Scientist: The target is the cation transport regulator ChaB from Cyanobacteriota.

Target sequence: MTDVRHRIQEKATMLTLENLPQDVKESLPQEAQRMYLAAYNSFLENSKDEQAAARVAWQTIEMNEHYTRGEDGKWHRRKPEEDGGAGDKALGVAPQS

Starting minibinder: SAAEIRRNVKHLLIGSEYLLALIKSMGDKEGVRKAERWEKEIRKLKKEYAKVPDTVRALAKLYRKAWRAFMQIIDILYKVEASQ

Co-folded model of the target and the binder:
């Protein structure tokens, strides 16, 4: 017997750390995964647009001065001493048009 | 398109409000203080949103402000979570 109440949530289902997309899990450290999750869920809550939510979530990492893509192709947190401040400068996100 | 940018600005602002309420619910004194400050900034951005011209250039400028706010608020949430 399938639980109908759980299926209603499936269309706009908020993510958890366990069900993050595979590319997110494979390429982001756990701290960045938490940021992705928060951005995704907060945007999805009202937009109901999973593709836009994913795009916004990726942008919070890609445009974050605290993270950079390393030589292994995975994202890493920058050294605290080198980035000059906690996110004050990571502001340029071009809108998709 | 201008319409797509406008829609995304609206959702960033609403998402920001959601995150601020979440931060305040966690009860960290410094987190709550920061969230209350950002609520004021979000209200200002919502006023800008209500009167922003329907052009790509104006909407893109507002989008950058909304995204900046959204990222700062996520950082606050992350730090409050890490402190617990």
């Amino acid at each position: 017997m399938t639980d109908v109440r759980h299926r209603i949530q499936e269309k706009a289902t908020m993510l958890t750390l366990e069900n993050l997309p595979q590319d997110v899990k494979e390429s982001l450290p756990q701290e960045a995964q938490r940021m992705y999750l928060a951005a995704y869920n907060s945007f999805l809550e009202n937009s109901k647009d999973e593709q836009a939510a994913a795009r916004v979530a990726w942008q919070t990492i890609e445009m974050n001065e605290h993270y950079t893509r390393g030589e292994d192709g995975k994202w890493h947190r920058r050294k605290p001493e080198e980035d000059g401040g906690a996110g004050d400068k990571a502001l340029g996100v071009a809108p998709q048009s | 398109s201008a319409a797509e940018i406008r829609r995304n600005v609206k959702h960033l602002l609403i998402g920001s409000e959601y995150l601020l309420a979440l931060i305040k619910s966690m009860g960290d004194k410094e987190g709550v203080r920061k969230a209350e400050r950002w609520e004021k900034e979000i209200r200002k951005l919502k006023k800008e949103y209500a009167k922003v011209p329907d052009t790509v250039r104006a909407l893109a400028k507002l989008y950058r402000k909304a995204w900046r706010a959204f990222m700062q608020i996520i950082d606050i949430l992350y730090k409050v979570e890490a402190s617990q």

Colleague: All the structures and binding effects we discuss are computed, not measured.

Scientist: What does Y to K at position 18, in the binder's first helix, do?

Colleague: Predicted binding is essentially unchanged. Y18 rests against the target's S42, whereas lysine forms a salt bridge with target E45 and a hydrogen bond to N46. The binder also shifts, separating its Y63 from target V93 and its M71 from target T60. The polar gains may be offset by that lost packing. The starting design remains the parent, the one we build on.

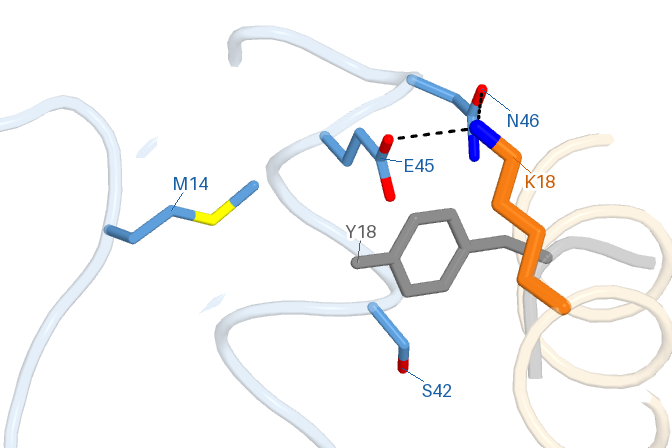
Y to K at binder position 18, with the old side chain gray, the new one orange, and target M14, S42, E45 and N46 blue. Each close-up shows one of several predicted models, with close polar atoms joined by dashes; the text follows the consensus of the predictions, so the two can differ.

Scientist: And next door, L to T at position 19?

Colleague: That is predicted to weaken binding, so leucine stays. L19 lies against target S42, but the threonine design cannot be placed reliably, leaving its contacts unknown. Threonine is shorter, more polar and less suited to a helix, any of which could contribute.

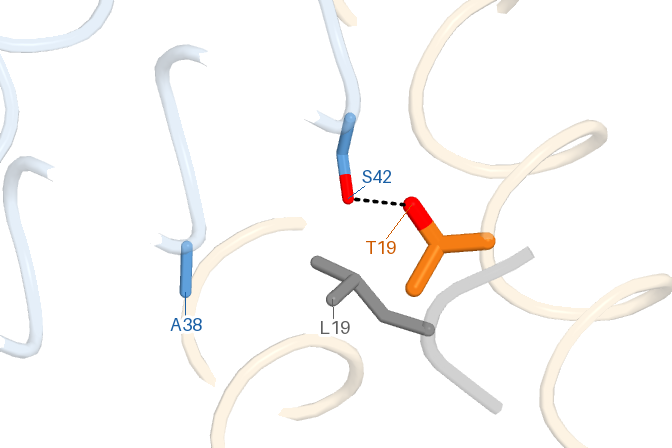
L to T at binder position 19, with target A38 and S42.

Scientist: How about L to M at position 12, in the same helix?

Colleague: The predicted effect is neutral, and the parent stands. Leucine touches target F43, and the longer, more flexible methionine reaches both F43 and V56. Meanwhile the binder moves and its Y63 loses target V93. This hydrophobic patch seems to accept either side chain.

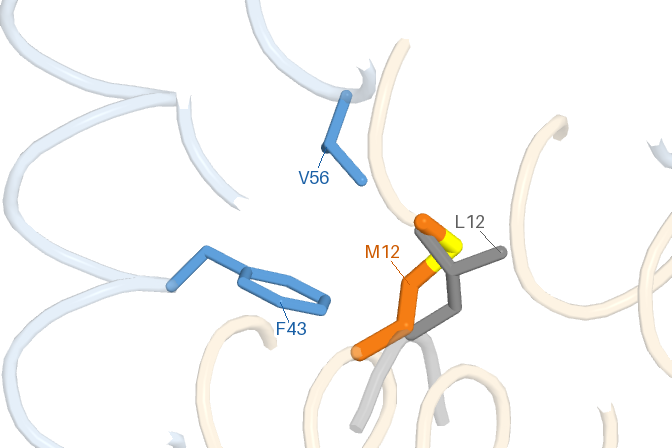
L to M at binder position 12, with target F43 and V56.

Scientist: Near the start of that helix, what comes of I to V at position 5?

Colleague: The modelled interface is about as good as before, and the mutation is not kept. Isoleucine meets target P95, while the smaller valine finds no lasting partner. Binder W67 gains target V56, but binder Y63 and M71 lose target V93 and N64, respectively. I infer that reaching P95 from here matters little.

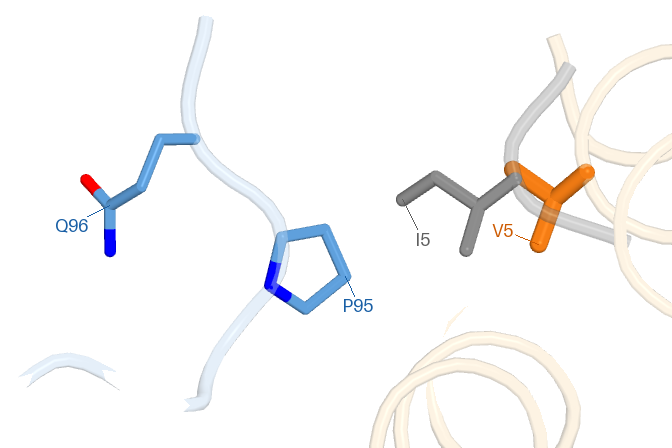
I to V at binder position 5, with target P95 and Q96.

Scientist: What about I to V at position 74, in the third helix?

Colleague: Here the predicted effect is negative, so we retain isoleucine. I74 sits against target M35 and A39, and with valine the binder's placement becomes uncertain. Valine is only one carbon smaller, which suggests that this nonpolar patch needs isoleucine's reach. The same substitution can be harmless at one site and costly at another.

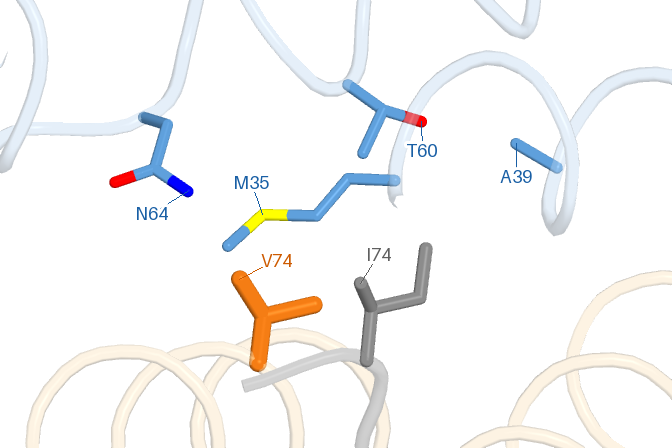
I to V at binder position 74, with target M35, A39, T60 and N64.

Scientist: One turn further along, how does Y to L at position 78 fare?

Colleague: It is predicted to strengthen binding greatly, and this design becomes the parent. Tyrosine leans on target E31 and hydrogen bonds to it, whereas leucine settles against target R34 and M35. Methionine and the carbon stem of arginine plausibly suit a compact hydrophobic side chain well enough to outweigh the lost hydrogen bond.

Changes elsewhere may contribute too. Binder H11 gains a hydrogen bond to target N46 and binder W67 picks up target V56, although the binder's Y63 and F70 let go of target P95 and T60, respectively.

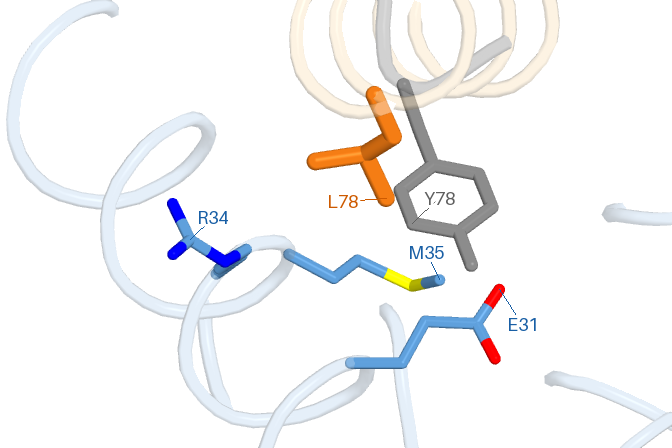
Y to L at binder position 78, with target E31, R34 and M35.

Scientist: On that parent, what happens with M to W at position 71, also in the third helix?

Colleague: The modelled interface deteriorates sharply, and methionine stays. M71 contacts target T60, but tryptophan lies against target N64 and H66 instead. Binder W67 trades target V56 for M63, binder Y18 loses target E45, and binder D75 comes close to the like-charged target E31. A new salt bridge from binder R7 to target D49 apparently cannot compensate. The rigid ring may be too bulky for the space methionine occupies.

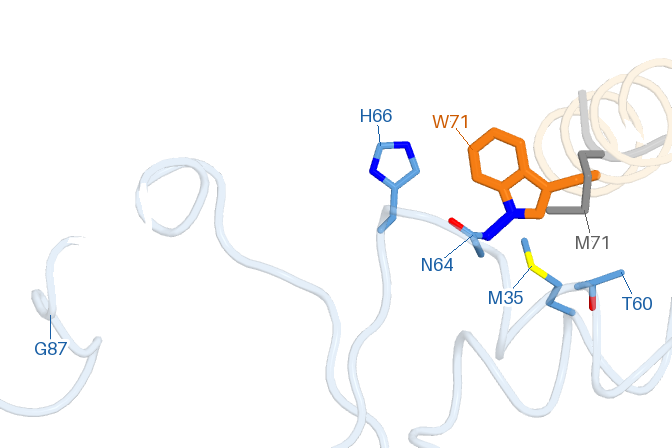
M to W at binder position 71, with target M35, T60, N64, H66 and G87.

Scientist: And E to V at position 81, near that helix's end?

Colleague: The predicted effect is strongly negative, so the mutation is dropped. Glutamate only grazes target R34, and valine has no consistent contact. Further away, binder Y18 loses target S42, binder M71 loses target T60, and binder W67 moves from target V56 to M63. The local contacts do not explain so large an effect; valine's poorer fit in helices might play a part.

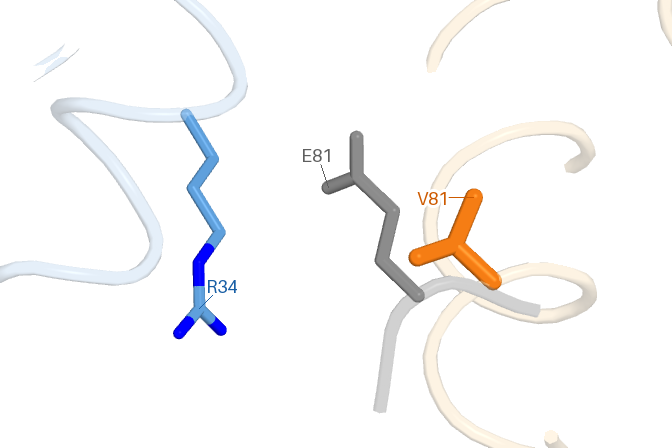
E to V at binder position 81, with target R34.

Scientist: Back in the first helix, what does K to R at position 10 give?

Colleague: Binding is predicted to weaken, and lysine is retained. Both side chains are positive and both merely brush target N46, so the contacts offer no explanation.

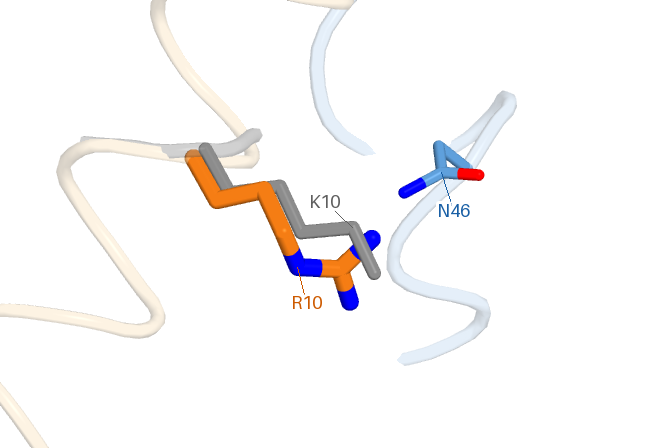
K to R at binder position 10, with target N46.

Scientist: What about L to D at position 78, in the third helix?

Colleague: That is predicted to weaken binding severely, so L78 stays. Leucine covers target R34 and M35, while the aspartate design has no dependable bound arrangement. Aspartate could in principle pair with arginine, but it offers little nonpolar surface and might be repelled by target E31. Taken with the tyrosine result, this points to a preference for a medium-sized aliphatic side chain.

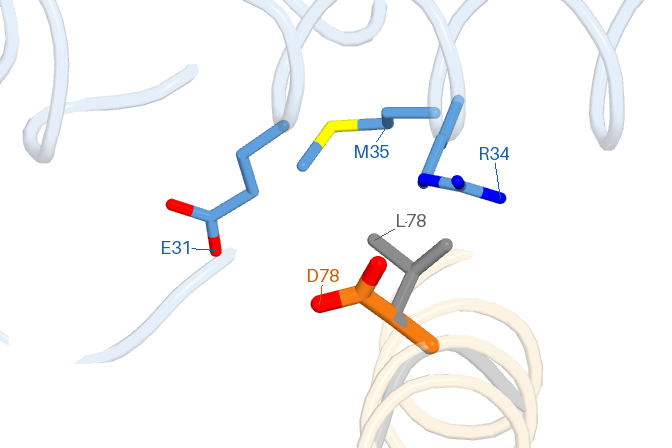
L to D at binder position 78, with the variant laid onto the parent's pose beside target E31, R34 and M35.

Scientist: How does Y to K at position 18 behave in the current parent?

Colleague: The predicted effect is positive, making this design the new parent. Tyrosine's packing against target S42 and E45 gives way to a salt bridge between lysine and E45. As the binder repositions, its N8 meets target F43 and its F70 meets target S42.

The same mutation is neutral in the starting design, and the two parents differ only at position 78. Since the salt bridge forms in both cases, the benefit probably depends on how the rest of the binder settles when L78 is present.

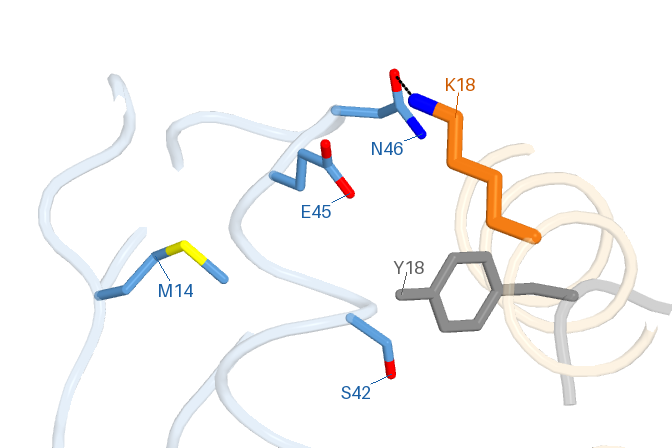
Y to K at binder position 18, with target M14, S42, E45 and N46.

Scientist: What follows from E to P at position 81, in the third helix?

Colleague: The modelled interface deteriorates greatly, and we keep glutamate. Neither residue holds a contact with the target here, though the binder shifts and its F70 gains target T60. That does not account for the loss. Proline lacks the backbone NH used in helical hydrogen bonds, so disturbance of the helix near binder L78 is a possible cause, and one that also fits the valine result.

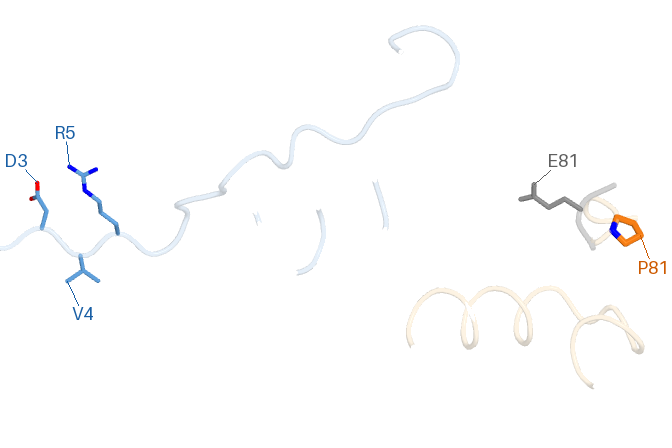
E to P at binder position 81, with target D3, V4 and R5.

Scientist: And L to M at position 12, now alongside K18 and L78?

Colleague: Predicted binding again holds level, so leucine remains. Methionine keeps the contact with target F43 and adds V56, with a shift in the binder's position. In both backgrounds, touching more of the target brings no clear advantage.

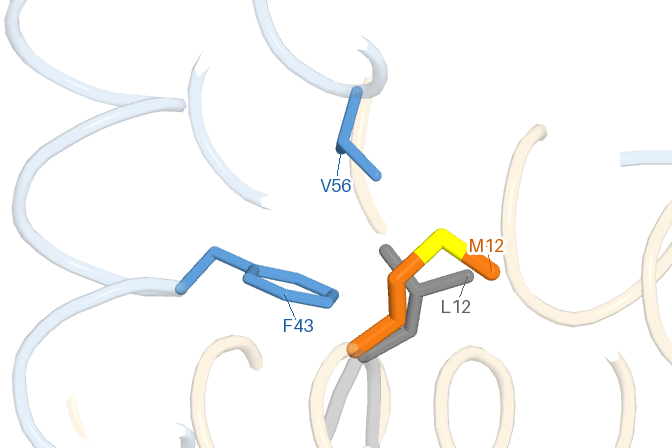
L to M at binder position 12, with target F43 and V56.

Scientist: Staying in the first helix, what does I to Y at position 14 do?

Colleague: It is predicted to weaken binding substantially and is not carried forward. Both residues lie against target N46. The binder moves, and its K18 gains packing against target E45. Perhaps accommodating the larger ring forces a poorer overall fit, but the contacts alone do not show why.

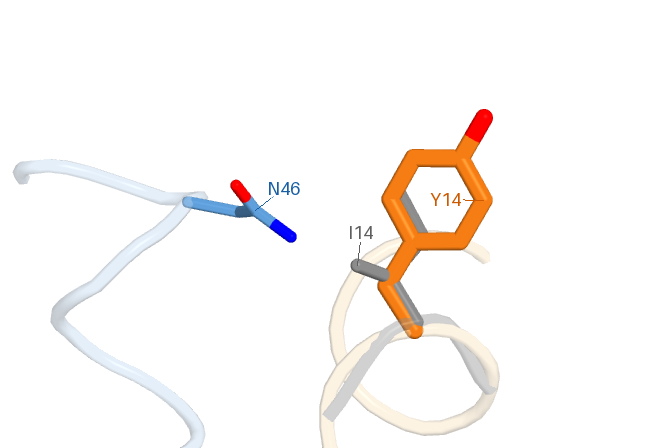
I to Y at binder position 14, with target N46.

Scientist: How about L to E at position 77, in the third helix?

Colleague: There is little predicted change, and the parent stays as it is. Leucine just skims target A38, and glutamate has no stable target partner. The binder shifts, with its E4 forming a salt bridge to target R55. Position 77 seems peripheral enough to tolerate a charge, unlike its neighbour at 78.

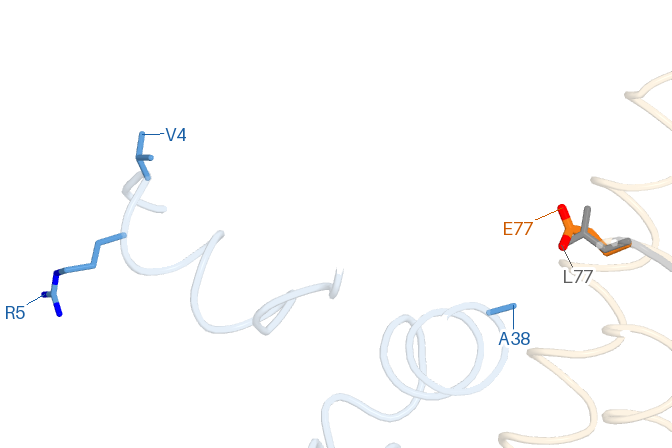
L to E at binder position 77, with target V4, R5 and A38.

Scientist: What happens with W to L at position 67, in the same helix?

Colleague: The modelled interface improves, and the mutation is kept. Tryptophan spans target Q59, T60 and M63, while leucine retains Q59 and M63. In the shifted complex, binder R68 reaches target M63, binder F70 reaches target T60, and binder M71 reaches target M35. The smaller side chain may let the helix sit more snugly. The gain comes even though binder K18 loses its salt bridge to target E45.

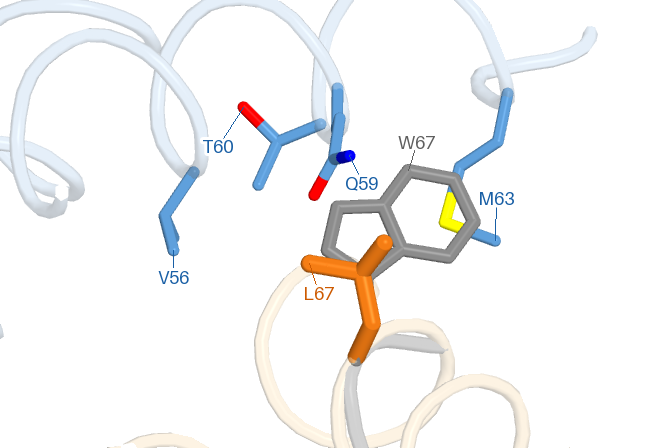
W to L at binder position 67, with the old binder laid onto the new pose beside target V56, Q59, T60 and M63.

Scientist: Which design comes out best overall?

Colleague: The one combining Y to L at position 78, Y to K at position 18 and W to L at position 67. It is predicted to bind far better than the start, and its interface is modelled with confidence.

Its sequence is: SAAEIRRNVKHLLIGSEKLLALIKSMGDKEGVRKAERWEKEIRKLKKEYAKVPDTVRALAKLYRKALRAFMQIIDILLKVEASQ

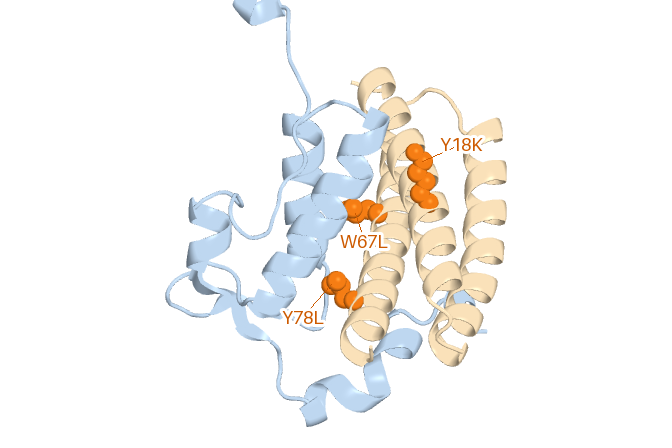
The whole final complex, with the target pale blue, the binder pale orange and the side chains that differ from the start as orange spheres.

Scientist: So what does this target want from a binder?

Colleague: The predictions favor a hydrophobic stripe along the binder's third helix. L67 meets target Q59 and M63; F70 covers target A39, S42, V56 and T60; and M71, I74 and L78 gather around target M35. Leucine does better than the aromatic residues tried at 67 and 78, flexible methionine suits 71, and 74 prefers isoleucine to valine.

On the first helix, binder N8, H11 and L12 surround target F43, with leucine or methionine acceptable at 12. Isoleucine at 14 suits target N46, and leucine at 19 suits target S42. Lysine at 18 helps once L78 is present, although its salt bridge is absent from the final model.

The predictions argue against large rings at 14 and 71, shortening to threonine at 19 or valine at 74, and aspartate at 78. They also favor keeping lysine over arginine at 10, and glutamate over valine or proline at 81, even though those positions hardly touch the target.